# An antibody Fv against a cyanobacterial HTH-domain transcription regulator

The binder covers a largely helical surface of the target, a transcription regulator with an HTH domain from Cyanobacteriota. The surface combines a hydrophobic patch, several acidic side chains and a polar loop.

Target: MTLTIDKILYSNLLAKITPQVIETEEEYDRILAIVEGLTFSKTLTPEERVLLKLLVQLIETYESEHYPIDEPKFDLILPEFS

Starting Fv: VH: QVQLQQPGTDLVKPGASVKLSCKASGYFVEFYIMHWVKQRPGQGLEWIGNIYPLNGETNQNEKFKNKATLTVDKSSSTAYMHLSSLTSEDSAVYYCAIVFSRSSYWGQGTTLTVSS VL: DIVMTQSQKFMSTSVGDRVSVTCKASQNIGRRLAWYQQKPGQSPKALIYSASSRASGVPDRFTGSGSGTDFTLTISDVQSEDLTEYFCEQNYTSPLTFGGGTKLEIK

Modelled complex:
Amino acid sequence: MTLTIDKILYSNLLAKITPQVIETEEEYDRILAIVEGLTFSKTLTPEERVLLKLLVQLIETYESEHYPIDEPKFDLILPEFS
Amino acid sequence: QVQLQQPGTDLVKPGASVKLSCKASGYFVEFYIMHWVKQRPGQGLEWIGNIYPLNGETNQNEKFKNKATLTVDKSSSTAYMHLSSLTSEDSAVYYCAIVFSRSSYWGQGTTLTVSS
Amino acid sequence: DIVMTQSQKFMSTSVGDRVSVTCKASQNIGRRLAWYQQKPGQSPKALIYSASSRASGVPDRFTGSGSGTDFTLTISDVQSEDLTEYFCEQNYTSPLTFGGGTKLEIK
Repeated sequence: MTLTIDKILYSNLLAKITPQVIETEEEYDRILAIVEGLTFSKTLTPEERVLLKLLVQLIETYESEHYPIDEPKFDLILPEFS
Repeated sequence: QVQLQQPGTDLVKPGASVKLSCKASGYFVEFYIMHWVKQRPGQGLEWIGNIYPLNGETNQNEKFKNKATLTVDKSSSTAYMHLSSLTSEDSAVYYCAIVFSRSSYWGQGTTLTVSS
Repeated sequence: DIVMTQSQKFMSTSVGDRVSVTCKASQNIGRRLAWYQQKPGQSPKALIYSASSRASGVPDRFTGSGSGTDFTLTISDVQSEDLTEYFCEQNYTSPLTFGGGTKLEIK
């Protein structure tokens, strides 16, 4: 299902986060931290939900190339019940 | 790069309240969950809770639900922890931290002294 | 709450030695365990995440091992700057909890 999004609001999110294909561990850590925050939230805008889906795909692509076995979860400090 | 700035010390009297600050700098830190941690001498670290600056949502350790209130001012990129009804047991170093899954950034800590 | 136990509060060692710091969780936490180093007057610094993965910039002499309830931080070829305090921390469930700490001292 495709959400209707505001182009200007979504463009602002993209400019702030600058998502790209993840090629480094540092970028992986950055995007993963952002995903942890977005998934923590119970009040996402449509634009944030669409962005979250994009970021998750970028993370999963990197993980499949570098951690093909069960390594990463959202996790240094994020409690499971959140 | 993310940096967190905290005042080094604060001295307060029993029964008072204090508002500890943590100023974040770096790209768009509003998307990173921020944690608060207490450390008393001779005791380990205690997790107080966290806040998501984007929308102000919090989770708190039940132990601190009546002691600490977490807020954020997005315009100044500053998080605050309000501690109420201070006693000597609140004398501690308080850290703010932004935690990635695989690394973390910590403030230098504020040493709070509650003394008559 | 999950209790994290570091049974040795102090350990004596010498530069060049190999030392192991242990941490036990009160229940199975899988690999949801981090190790932190804290030097006097400084904030904690992450050393190990996910039980065995080194954080960025952490020297190879620091290794983590274990899963479930029993975890170990091993420091090979101890350096003088390593003679400080180490904490484990679980991030399996809320509230997040830390071990009581282990301070390495010169023998």

Binder residues are prefixed H: (heavy) or L: (light), target residues have no prefix, and numbering is sequential along each chain. Every structure and outcome here reflects a model's prediction of the interface rather than an experiment. The starting Fv is the first lead.

## 1. H:E57K/H:S101G

H:E57 hydrogen-bonds to S41, T43 and the K42 backbone, while H:S101 touches L32 and bonds to E36. The mutations are expected to hurt badly. The binder cannot be placed reliably, possibly because both polar anchors are disrupted.

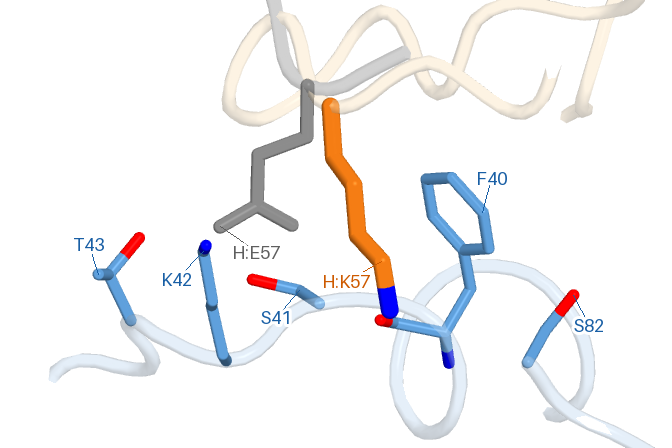
H:E57K overlaid on the lead's pose near S41, K42 and T43, with the old side chain gray, the new orange and target residues blue. Here and below, any dashes link polar atoms that lie close in one sampled model; a bond that most other predictions lack is treated as absent in the text.

## 2. H:F28N/H:L54G

H:F28 rests against K16, and H:L54 grazes L38 and E48. Predicted affinity is far lower. No dependable pose emerges, so contacts cannot show which mutation is responsible.

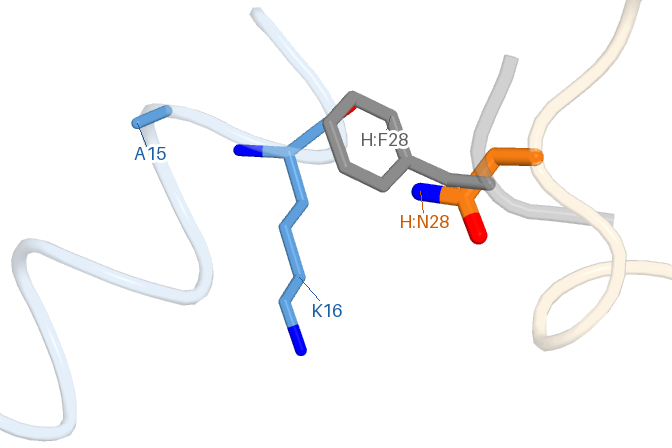
H:F28N overlaid on the lead's pose beside A15 and K16.

## 3. H:I33P/H:N59I

H:I33 lies against G37 and F40; H:N59 has no lasting contact. The result is a large predicted loss. The binding mode becomes uncertain, perhaps because proline distorts the backbone and covers less hydrophobic surface.

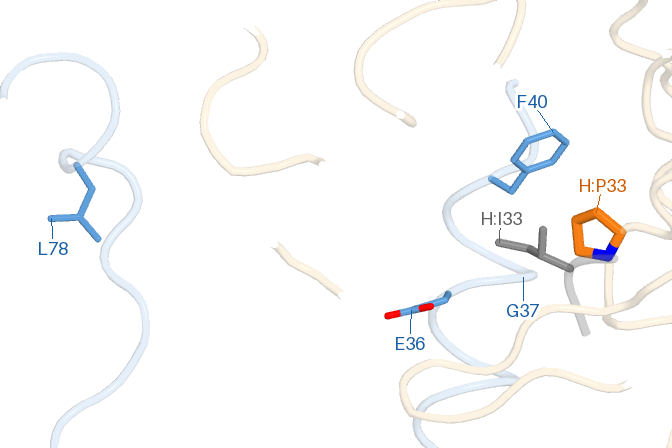
H:I33P near E36, G37 and F40.

## 4. H:F100N/L:Y92N

H:F100 in CDR-H3 contacts D29 and A33, whereas L:Y92 has no consistent partner. The pair is predicted to boost binding and is carried forward.

H:N100 keeps A33, and L:N92 brushes P79 and E80. Elsewhere, H:F28 gains I17 and R30, H:N59 gains F81, and L:R32 loses its packing against D75. A small amide may suit acidic D29 better than a ring does, although neither mutation is tested alone.

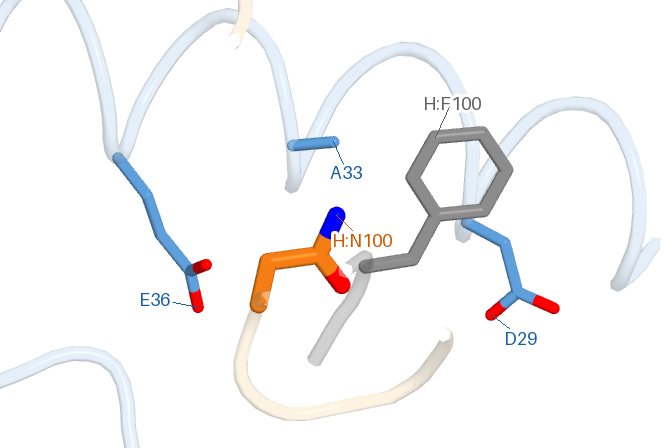
H:F100N near D29, A33 and E36.

## 5. H:Y52H/H:R102L

H:Y52 covers G37, L38 and S41 and hydrogen-bonds to the L38 backbone. H:R102 forms salt bridges with E25 and D29 and touches Y28, L32 and F74, though it lies near the like-charged K73. This design is predicted to be very harmful. No reliable pose remains, plausibly because leucine cannot pair with the acids and histidine lacks tyrosine's reach.

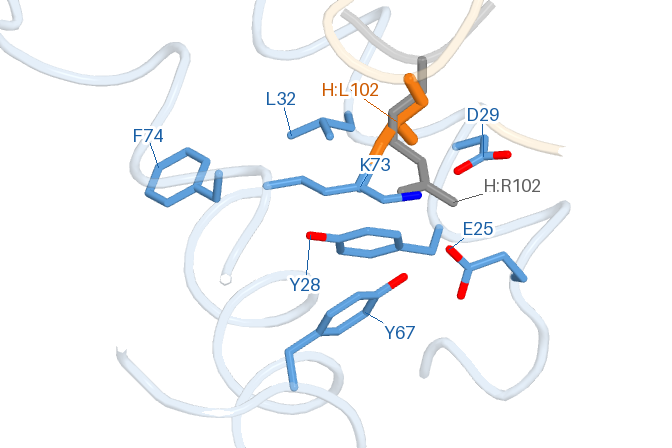
H:R102L among E25, Y28, D29 and L32.

## 6. H:Y27P/H:F31L/L:R32Q/L:N91G

H:F31 nestles among L13, K16, I17 and I34, and L:R32 pairs with D75. H:Y27 skims K16, as L:N91 does P79. Predicted affinity is much lower.

H:L31 no longer reaches L13, and L:Q32 trades the salt bridge for faint contact with F74 and D75. H:P27 has no stable contact, and L:G91 grazes I77. Poorer filling of the hydrophobic patch may contribute.

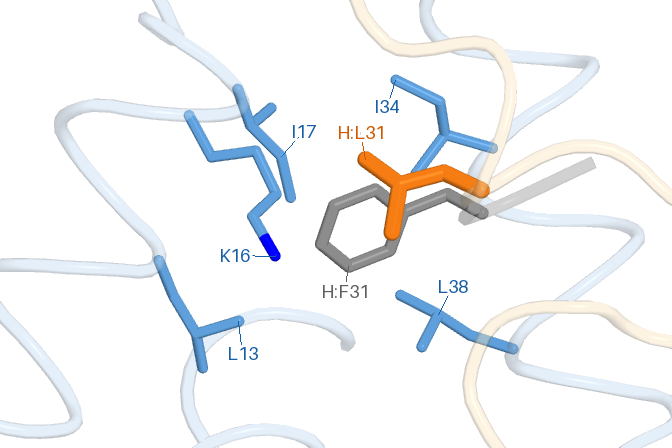
H:F31L beside L13, K16, I17 and I34.

## 7. H:E57W/L:N91T

H:E57 hydrogen-bonds along the S41–T43 loop, and L:N91 lightly touches P79. A large predicted loss follows. Neither new residue holds a contact, the pose shifts, and H:F28 leaves K16, I17 and R30. Bulky tryptophan probably fits the polar loop poorly.

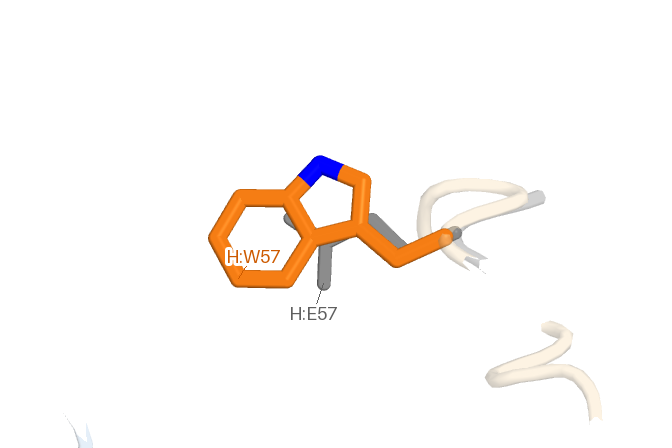
H:E57W with the old binder overlaid on the new pose and no target residue near enough to draw.

## 8. H:Y27H/H:E57L

H:Y27 brushes K16, while H:E57 holds the polar loop. These mutations are expected to hurt.

H:H27 has no steady partner, and H:L57 lies against F40, S41 and K42 without hydrogen bonds. H:Y52 gains F40, but H:N55 loses its bond to T43, and H:F28 loses I17 and R30. Hydrophobic contact seems an inadequate substitute for glutamate's hydrogen bonding.

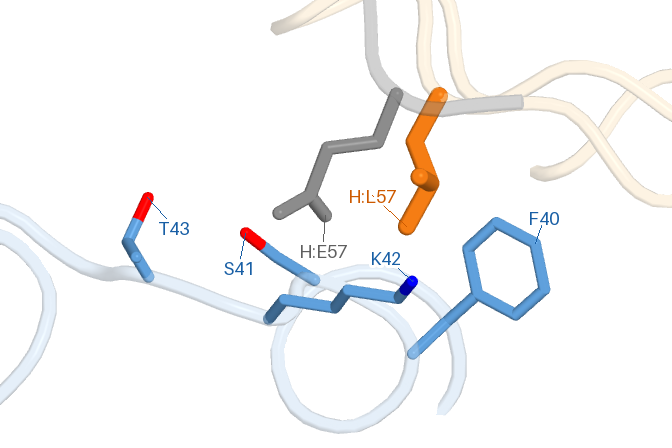
H:E57L beside F40, S41, K42 and T43.

## 9. H:S101V/L:S94R

In the current lead, H:S101 bonds to E36 and the D75 backbone and touches F74. L:S94 shares a backbone hydrogen bond with E80 and contacts F81. The pair is predicted to diminish binding.

H:V101 meets I77 but retains only its backbone bond to E36, and L:R94 disengages. H:F28 loses I17 and R30, and H:N59 loses F81. Either the missing H:S101 hydroxyl or the lost light-chain contacts could be responsible.

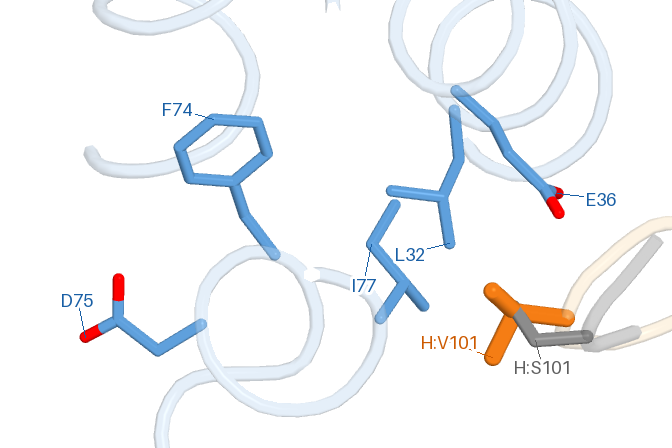
H:S101V near E36, F74, D75 and I77.

## 10. H:F28N/L:R32M

H:F28 contacts K16, I17, R30 and I34, and L:R32 forms a salt bridge with D75. Predicted affinity is higher, making this the current lead.

H:N28 keeps I17 and I34 while hydrogen-bonding to R30 and the K16 backbone. L:M32 has no lasting contact, H:N59 loses F81, and L:L96 loses P79. The new bonds may outweigh these losses. H:F28N also appears in design 2, so its effect may depend on the surrounding sequence, or H:L54G may explain that loss.

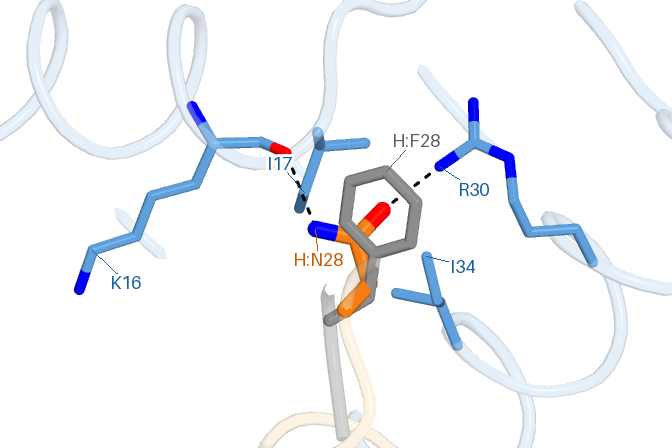
H:F28N among K16, I17, R30 and I34.

## 11. H:Y32I/H:L54S

H:Y32 sits on A33 and I34, and H:L54 now rests against E48. The mutations are predicted to be very harmful. H:I32 keeps both partners, but H:S54 disengages and the pose shifts, costing H:N28 its hydrogen bonds and its I34 contact. Together with design 2, this suggests that H:L54 helps brace the binder.

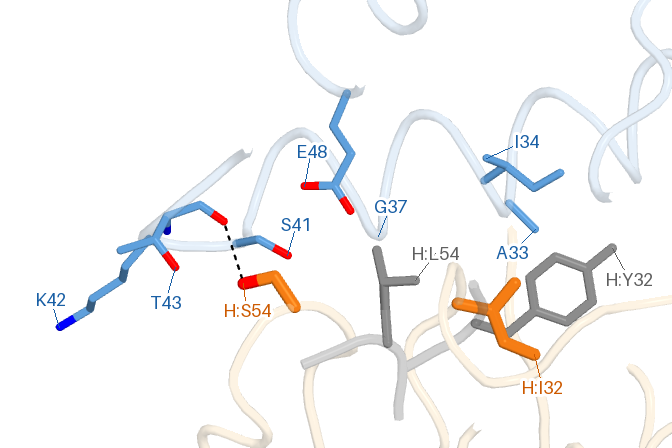
H:Y32I/H:L54S near A33, I34 and E48.

## 12. H:Y32F/H:Y52D/H:S101A/H:R102S

H:Y32 contacts A33 and I34, and H:Y52 covers G37, L38 and S41. H:S101 bonds to E36, and H:R102 pairs with E25 and D29. The combination is expected to hurt severely. No credible pose is found, perhaps because removing hydroxyls and a positive charge while adding an acid suits this acidic helix poorly.

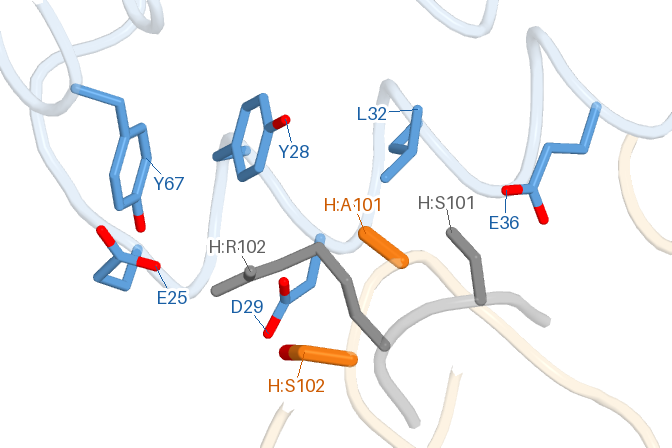
H:R102S/H:S101A overlaid on the lead's pose near E25, D29 and E36.

## 13. H:Y32F/H:N55D

H:Y32 lies against A33 and I34, while H:N55 hydrogen-bonds to S41 and T43. The predicted loss is large.

H:F32 keeps both contacts, and H:D55 bonds to S41 and the K42 backbone but not T43. The pose shifts: H:N100 gains a bond to the D29 backbone, while H:N28 loses its hydrogen bonds and I34. The loop may need asparagine's donor group, though the aromatic change could also matter.

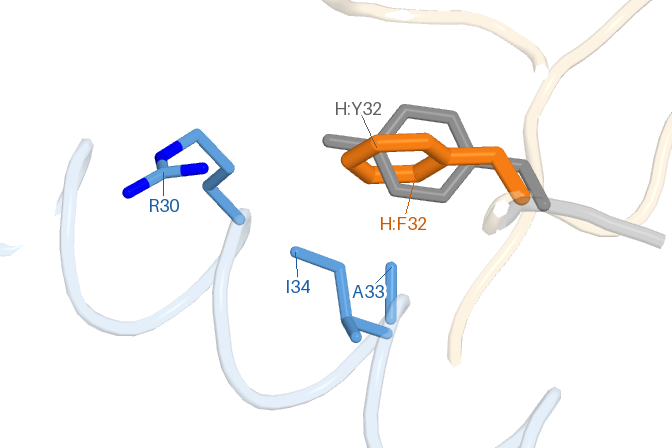
H:Y32F beside R30, A33 and I34.

## 14. H:N28V/H:E30R/H:Y32D/H:Y52F

H:N28 bonds to R30 and the K16 backbone, and H:E30 forms a salt bridge with K16. H:Y32 covers A33 and I34, and H:Y52 bonds to the L38 backbone. Binding is predicted to diminish sharply. The pose is unresolved; lost hydrogen bonds, repulsion from K16 and an acid on a hydrophobic patch are all plausible causes.

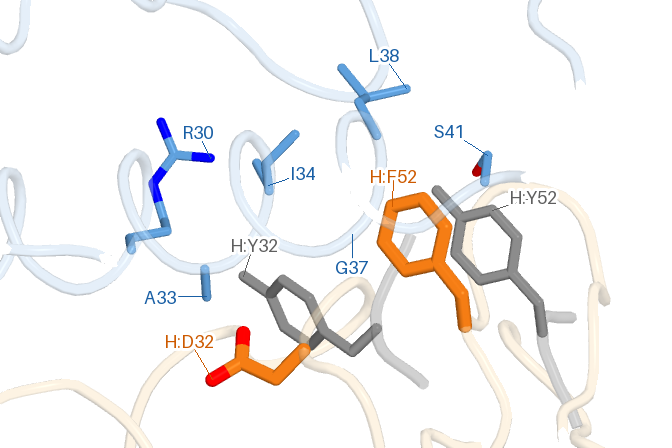
H:Y52F/H:Y32D near A33, I34, G37 and L38.

## 15. H:Y32L/H:S101T/L:T93L/L:P95T

H:Y32 touches A33 and I34, and H:S101 bonds to E36 through backbone and side chain. Neither light-chain residue has a stable contact. The design is a predicted gain and becomes the current lead.

H:L32 retains both partners, and H:T101 keeps both bonds while adding packing against E36. L:L93 grazes E36, F40 and I77; L:T95 stays unengaged. Threonine may help by adding a methyl without giving up the hydroxyl, but no single mutation can be credited.

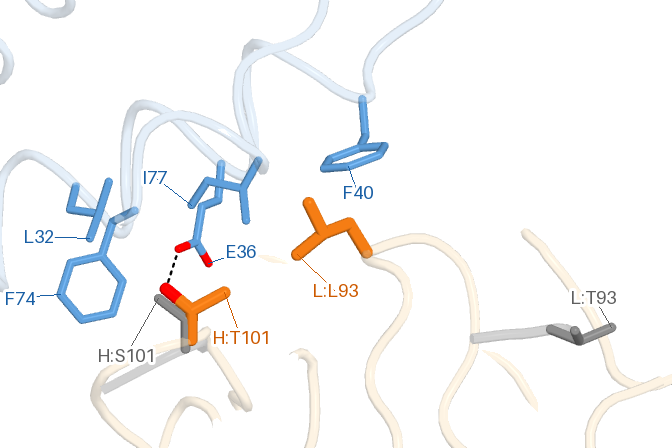
H:S101T/L:T93L near E36, F40 and I77.

## The resulting Fv

Design 15 is the best overall, with far higher predicted affinity than the start. It carries H:F28N/H:Y32L/H:F100N/H:S101T and L:R32M/L:Y92N/L:T93L/L:P95T.

Final Fv: VH: QVQLQQPGTDLVKPGASVKLSCKASGYNVEFLIMHWVKQRPGQGLEWIGNIYPLNGETNQNEKFKNKATLTVDKSSSTAYMHLSSLTSEDSAVYYCAIVNTRSSYWGQGTTLTVSS VL: DIVMTQSQKFMSTSVGDRVSVTCKASQNIGRMLAWYQQKPGQSPKALIYSASSRASGVPDRFTGSGSGTDFTLTISDVQSEDLTEYFCEQNNLSTLTFGGGTKLEIK

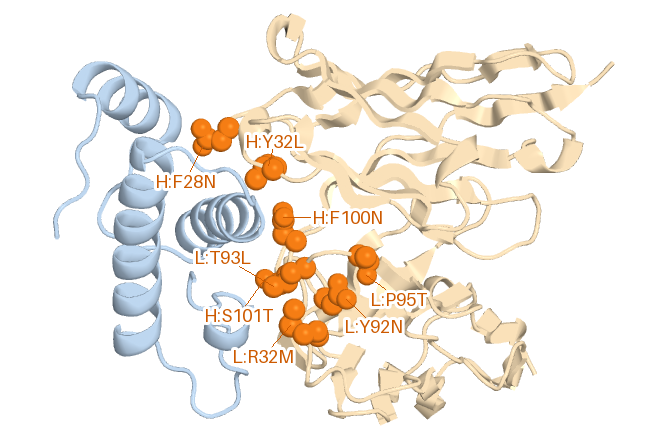
The final complex, with the target pale blue, the binder pale orange and mutated side chains as orange spheres.

## What the target wants

The predictions favor an interface carried by the heavy chain, though each positional preference is inferred from combined mutations. The hydrophobic surface from L13 to F40 suits aromatic H:F31 and aliphatic H:L32 and H:I33, edged by the H:N28 amide and by H:E30 opposite K16. Around the polar loop, the favored residues are hydrogen-bonding H:Y52, H:N55 and H:E57, with H:L54 against E48. The acidic helix suits a positive charge at H:102, a small hydroxyl side chain at H:101 and perhaps an amide at H:100. The light chain adds peripheral contacts with P72 and I77.

The predictions disfavor hydrophobic or basic residues at H:57, smaller side chains at H:31 or H:54, proline at H:33, new acids at H:32, H:52 or H:55, and loss of the H:101 hydroxyl or the H:102 charge.